Nanobody substitutions against a putative LytTR family DNA-binding protein

The target is a putative LytTR family DNA-binding protein from Flavihumibacter petaseus NBRC 106054.

Target sequence, possibly a single domain: MTVNRLIYFWVDRELIGVDPAHIIVLQADKAYTIVHLISNTSFQANGTLNTVLNKLPPDVFIRVHRSFAVALPYILKVNKKFVTMGKTDIAVGAQYYPDLVSKLAIIV

Starting nanobody, numbered sequentially like the target: QVQLQESGGGLVQPGGSLRLSCAASGSISDYLAMGWYRQPPGKQREWVATIFAVGIIHYADSVKGRFAISRDNAKNTVYLQMNDLKPEDTAVYYCNANDLFPSSWGQGTQVTVSS

A model of the two together, with the target as the first chain:
Amino acid sequence: MTVNRLIYFWVDRELIGVDPAHIIVLQADKAYTIVHLISNTSFQANGTLNTVLNKLPPDVFIRVHRSFAVALPYILKVNKKFVTMGKTDIAVGAQYYPDLVSKLAIIV
Amino acid sequence: QVQLQESGGGLVQPGGSLRLSCAASGSISDYLAMGWYRQPPGKQREWVATIFAVGIIHYADSVKGRFAISRDNAKNTVYLQMNDLKPEDTAVYYCNANDLFPSSWGQGTQVTVSS
Repeated sequence: MTVNRLIYFWVDRELIGVDPAHIIVLQADKAYTIVHLISNTSFQANGTLNTVLNKLPPDVFIRVHRSFAVALPYILKVNKKFVTMGKTDIAVGAQYYPDLVSKLAIIV
Repeated sequence: QVQLQESGGGLVQPGGSLRLSCAASGSISDYLAMGWYRQPPGKQREWVATIFAVGIIHYADSVKGRFAISRDNAKNTVYLQMNDLKPEDTAVYYCNANDLFPSSWGQGTQVTVSS
């Protein structure tokens, strides 16, 4: 039997279960984190971006900016300034770029 | 923003099949995702399937193994092949183009599964 199918976030007074494969982007919002899902929906979870990231699979999610973390499987392009996942690019903070590149499977 | 128009809905018997099409007025190839959603009678709109620019595909549990999403970027068209249809699949089906910010929706196409 599979045991750990969902990860639970506090949203207001409820626990909301989410399959981590359904998370595309995590966005810091003061003391909260906006969780963007594959279903074209989002919700505001209790917890800072760092707190949320510490509870997510570290080989799947990577912080790219003080305000953003992204799910690696959905990345199309990366440069020093941006991660491209669709038409809208996500900014990369300079201090996060080396760690981001280290997680990519780069063919030399 | 891209304009989306669904077609291919209709009345079908349980166990039957339909193929929905979503024609876009412009390029869909670089949107984060294209998706299908449905609104059953008297219920809120629910997610059905998503195909990402990277090629990853996800389905709602209720349609896995029965529905298949695909796209043809040259024709700017997204498809939903629906097999083994059940009465609970009855809904208005909507196409969506998603780029994390305001997304584009089609007008919807009615699918009715009834004996």

All structures and effects on binding described here are inferred by computation, not observed.

1. The substitution N98→Q in CDR3 makes the nanobody more likely to bind, by the model. The longer amide still rests against target N40 but gives up its hydrogen bond to it. Meanwhile, binder L100 gains contact with target I90 and binder W47 leaves target H22, so the benefit may come from a resettling of the interface. This candidate becomes the template.

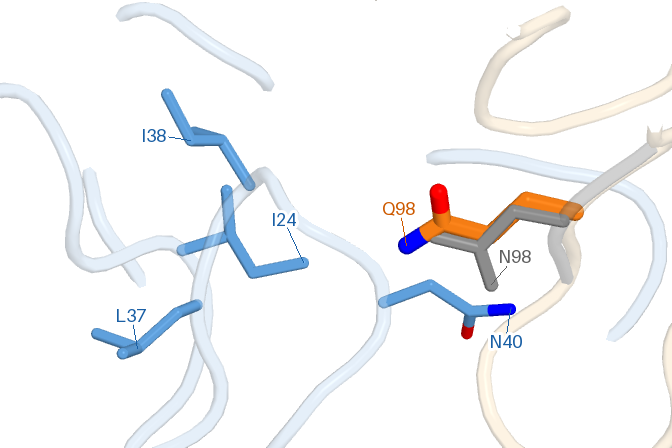
N98→Q beside target I24, L37, I38 and N40, with the old side chain gray, the new one orange and target residues blue. Here and below, any dashes link polar atoms that lie close in one sampled model; the discussion ignores those that don't recur across predictions.

2. With Y31→V in CDR1 and F52→L in CDR2, predicted binding is far less likely. In the template, Y31 lies against target K87, and F52 against target I24, I38 and Y74. The candidate has no reliable placement. Both replacements are smaller and may leave these surfaces poorly covered, but their effects cannot be separated.

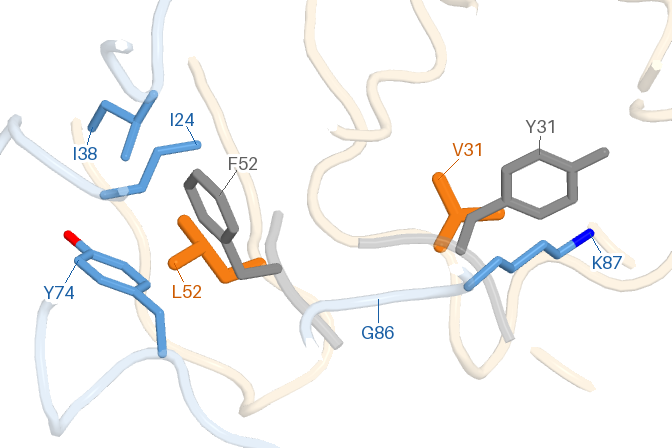
Y31→V and F52→L with target I24, I38, Y74, G86 and K87.

3. The model rates L100→Q, in CDR3, far less likely to bind. Leucine makes a hydrophobic contact with target I90, whereas glutamine yields no dependable complex. A polar amide is probably costly to bury here.

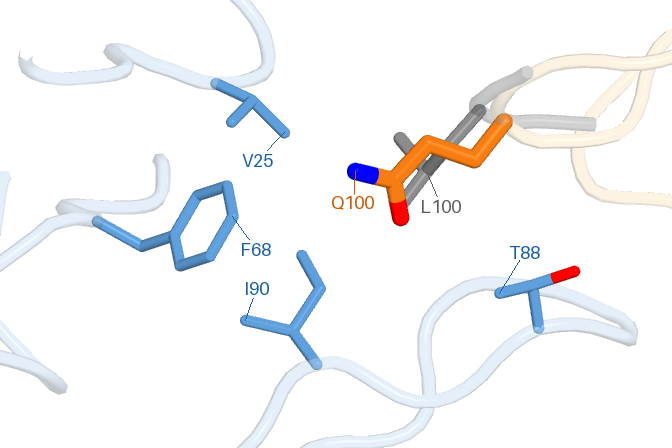
L100→Q among target V25, F68, T88 and I90.

4. Combining D30→W in CDR1 with S103→N in CDR3 lowers the modelled likelihood of binding. Tryptophan keeps aspartate's contact and backbone-to-backbone hydrogen bond with target K87. Asparagine forms a hydrogen bond to target N40, which the template's serine only grazes. These contacts do not explain the decline.

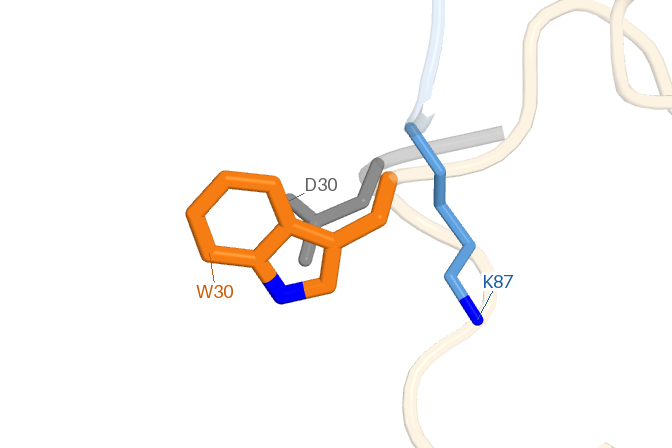
D30→W next to target K87.

5. D30→N alone leaves the nanobody about as likely to bind, by the model. The contact and main-chain hydrogen bond with target K87 persist, suggesting that a negative charge contributes little here despite the neighbouring lysine. The template is unchanged.

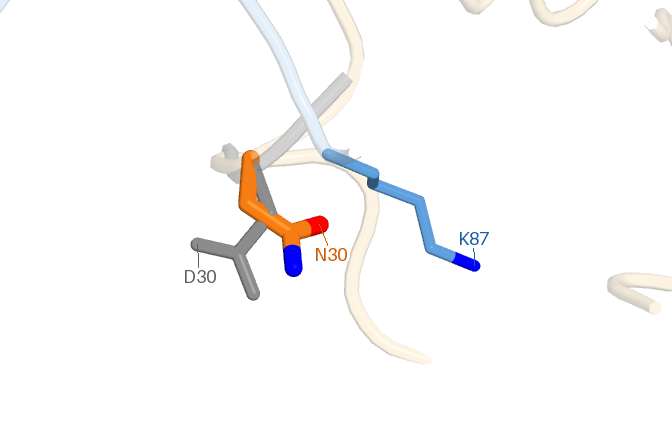
D30→N next to target K87.

6. A candidate carrying F52→K and L100→Y is predicted to be far less likely to bind. The template's F52 covers target I24, I38 and Y74, and its L100 meets target I90, but the candidate cannot be positioned with confidence. A charge on the first patch or a bulky ring at the second could be responsible.

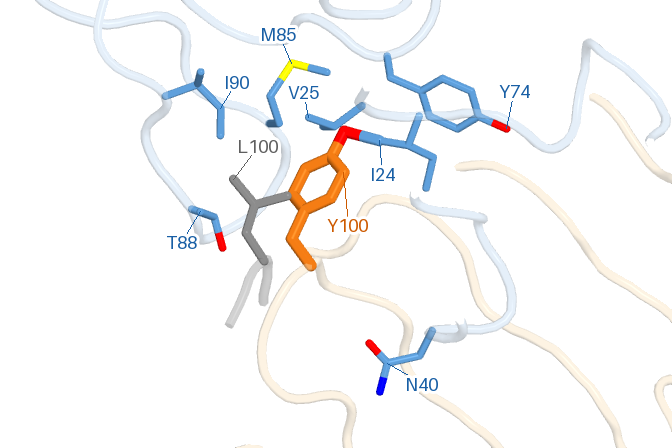
L100→Y with target I24, V25, N40, Y74, M85, T88 and I90.

7. Y31→F together with V54→L in CDR2 sharply reduces the computed chance of binding. Y31 adjoins target K87 and V54 fits against target Y74 and L76, yet these conservative changes leave no convincing arrangement. The lost hydroxyl may matter, or leucine may be too long.

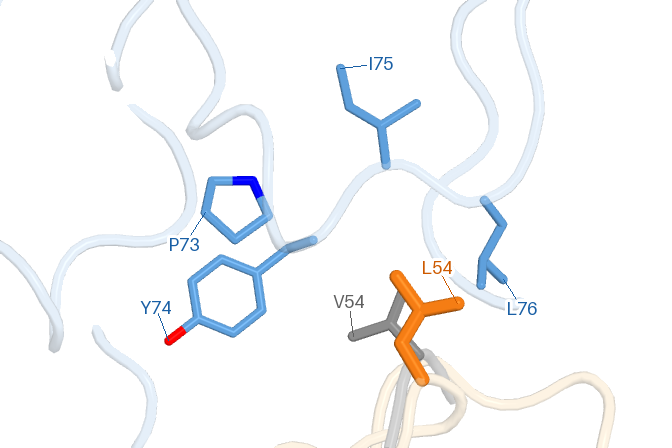
V54→L beside target P73, Y74, I75 and L76.

8. For T50→N and F52→L, both in CDR2, the model finds binding far less likely. T50 hydrogen-bonds to the backbone of target I38, part of the patch F52 covers, and no trustworthy complex remains after the change. Both candidates containing L52 fare badly, which casts suspicion on it without isolating it.

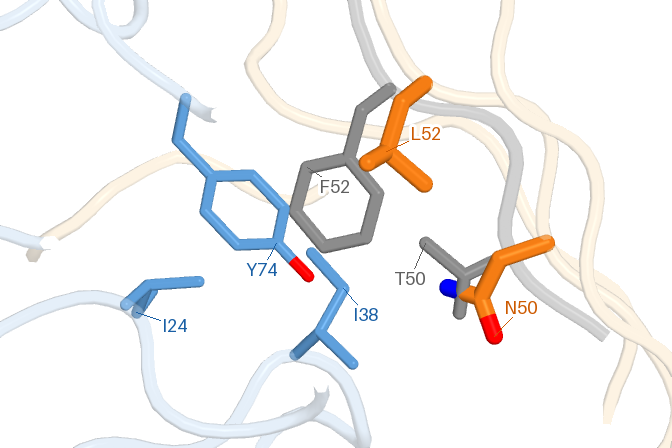
T50→N and F52→L with target I24, I38 and Y74.

9. D30→Y paired with F101→S in CDR3 is far less likely to bind in the prediction. Y30 keeps the backbone hydrogen bond to target K87 but no longer nestles against it. F101 only brushes target T88, and serine makes no lasting contact. Binder D99 also loses its packing against T88, while binder L100 gains target V25. A looser hold on the K87–T88 loop may explain the drop.

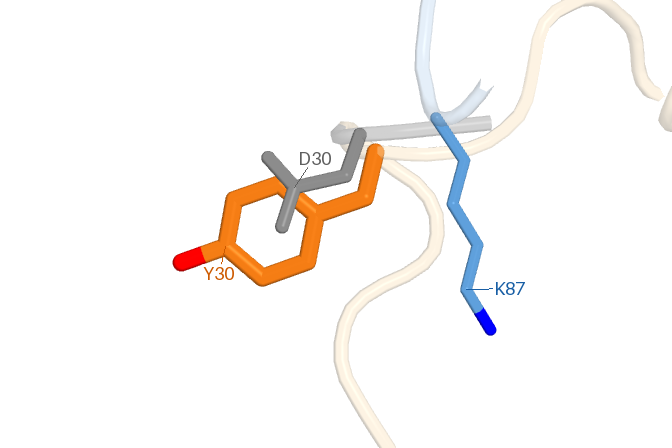
D30→Y next to target K87.

10. H58→K in CDR2, with the reversion Q98→N, makes binding far less likely, by the model. H58 touches target I38 and hydrogen-bonds to target Y74, while Q98 lies against target N40. The candidate's placement is uncertain. Since the starting nanobody forms a modelled interface with N98, the flexible, charged lysine is the likelier cause.

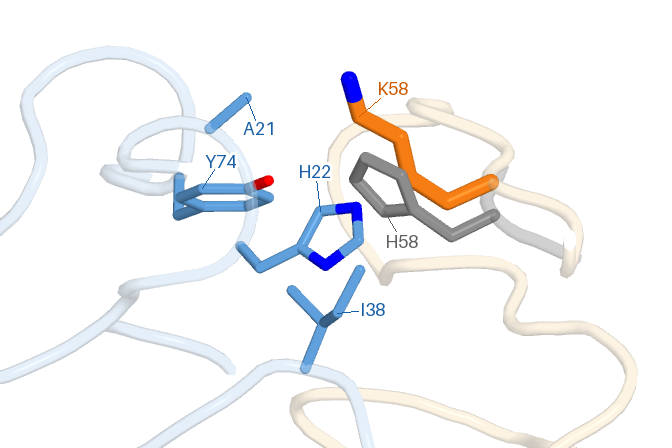
H58→K among target A21, H22, I38 and Y74.

11. The single substitution L32→S in CDR1 brings a steep fall in the predicted likelihood of binding. Leucine contacts target M85, whereas serine gives no credible binding geometry. A small polar side chain presumably cannot supply the hydrophobic cover needed here.

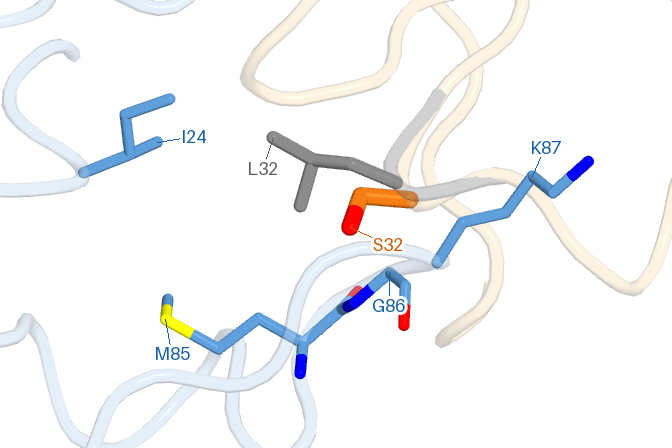
L32→S overlaid on the template's pose, with target I24, M85, G86 and K87.

12. When I56→N and H58→N enter CDR2 together, the model judges the nanobody far less likely to bind. I56 rests on target P73 and Y74, and H58 engages target I38 and Y74. No well-defined complex emerges, perhaps because short amides offer too little nonpolar surface around Y74, though neither is tested alone.

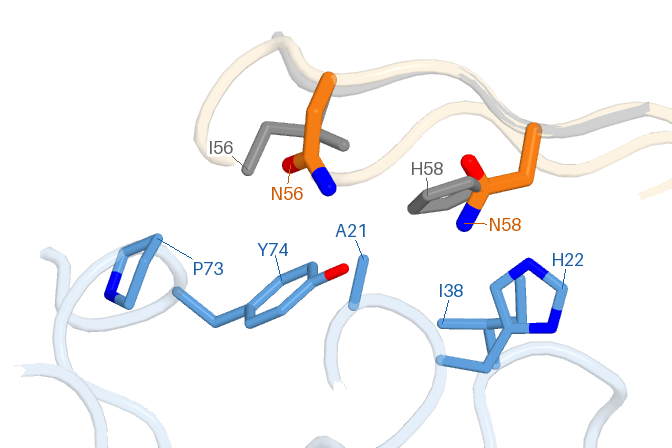
I56→N and H58→N overlaid on the template's pose, with target A21, H22, I38, P73 and Y74.

13. H58→M with Q98→N is also far less likely to bind, according to the model. The template's contacts from these positions to target I38, Y74 and N40 give way to an unresolved placement. Methionine is hydrophobic but hydrogen-bonds poorly. Taken with the lysine and asparagine results, this suggests that histidine's combination of a ring and a hydrogen bond matters.

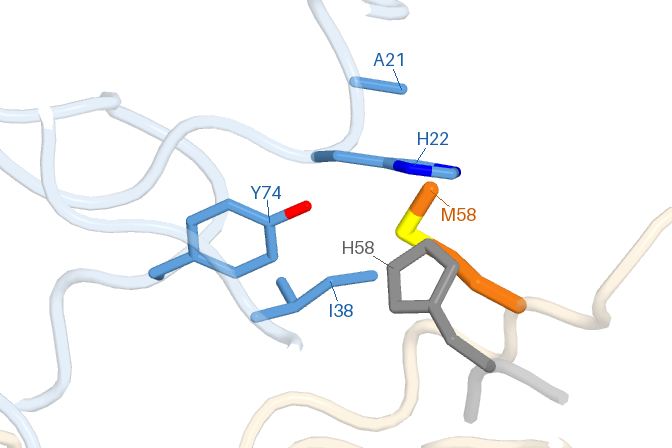
H58→M among target A21, H22, I38 and Y74.

14. D30→N and L32→M together raise the modelled chance of binding. N30 preserves the interactions with target K87, while M32 keeps target M85 and also reaches target I24. Because D30→N alone makes little difference, the gain probably comes from methionine's longer, flexible hydrophobic chain. Both substitutions pass into the template.

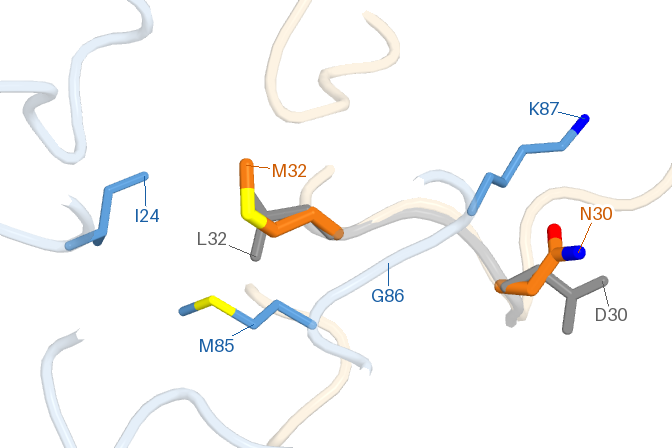
D30→N and L32→M with target I24, M85, G86 and K87.

15. Adding F52→M and, in CDR3, N96→L gives a candidate more likely to bind, by the model. M52 retains target I24, I38 and Y74, so an aromatic ring appears unnecessary. L96 replaces a hydrogen bond to target N40 with close packing. Elsewhere, binder Y31 gains a hydrogen bond to target K87, binder Q98 gains one to the backbone of target L37, and binder W47 regains target H22. Binder I56 and F101 lose their packing against target P73 and T88, respectively. Neither substitution can be credited alone, and both join the template.

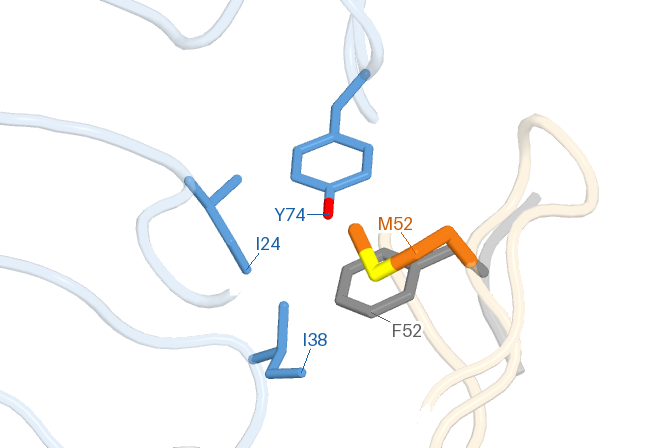
F52→M with target I24, I38 and Y74.

16. With I56→L and L96→I, the nanobody is less likely to bind in the model. The residues still touch target Y74 and N40, respectively. Binder T50 even gains packing against target I38, and binder Q98 a hydrogen bond to the backbone of N40. The contacts do not account for the decline, though altered side-chain branching may worsen the fit. The template stays.

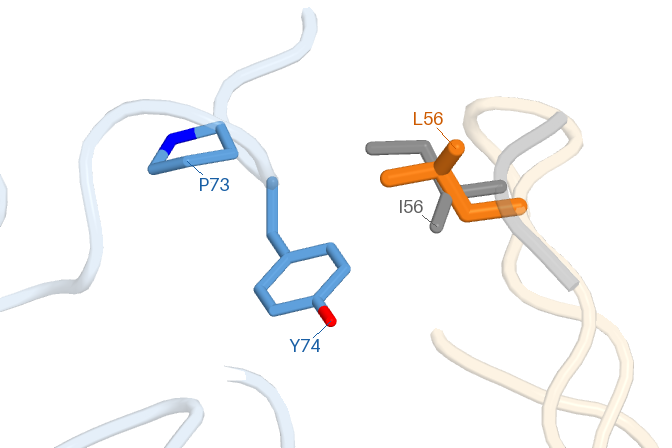
I56→L beside target P73 and Y74.

The best design is candidate 15, carrying D30→N, L32→M, F52→M, N96→L and N98→Q. By the model it is far more likely to bind than the starting nanobody, although its interface is predicted with only moderate confidence.

Final sequence: QVQLQESGGGLVQPGGSLRLSCAASGSISNYMAMGWYRQPPGKQREWVATIMAVGIIHYADSVKGRFAISRDNAKNTVYLQMNDLKPEDTAVYYCLAQDLFPSSWGQGTQVTVSS

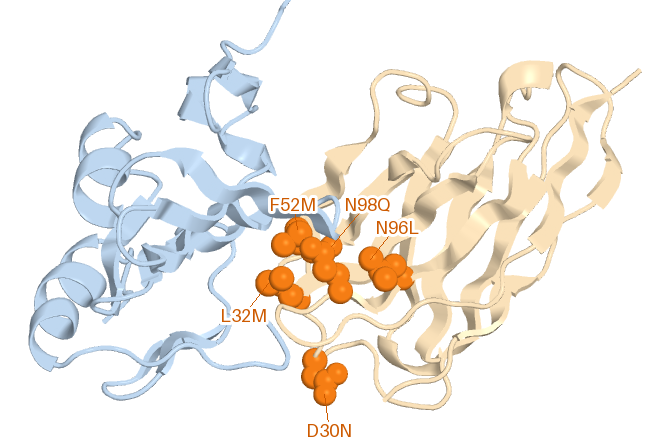
The final complex, with the target pale blue, the binder pale orange and side chains differing from the start as orange spheres.

The predictions favor hydrophobic cover for the target's I24, I38, Y74 and M85, supplied by methionines at binder positions 32 and 52. Binder V54 and I56 flank target Y74, and H58 offers it a hydrogen bond while its ring meets target I38. Leucine is preferred at binder position 100, against target V25, H36 and I90.

Around target L37 to N40, the favored design combines binder L96 and Q98 with hydrogen bonds from T50, S103 and framework Y37, and packing from framework W47. It holds the target's K87–T88 loop through binder N30, Y31, D99 and F101, with no apparent need for a charge at position 30.

The clearest changes to avoid are serine at binder position 32 and glutamine at 100, each strongly disfavored alone, followed by replacement of H58. Tested only in pairs, leucine or lysine at 52, large aromatics at 30 and even conservative exchanges at 31, 54, 56 and 96 also accompany poorer predictions, suggesting that shape matters as well as hydrophobicity.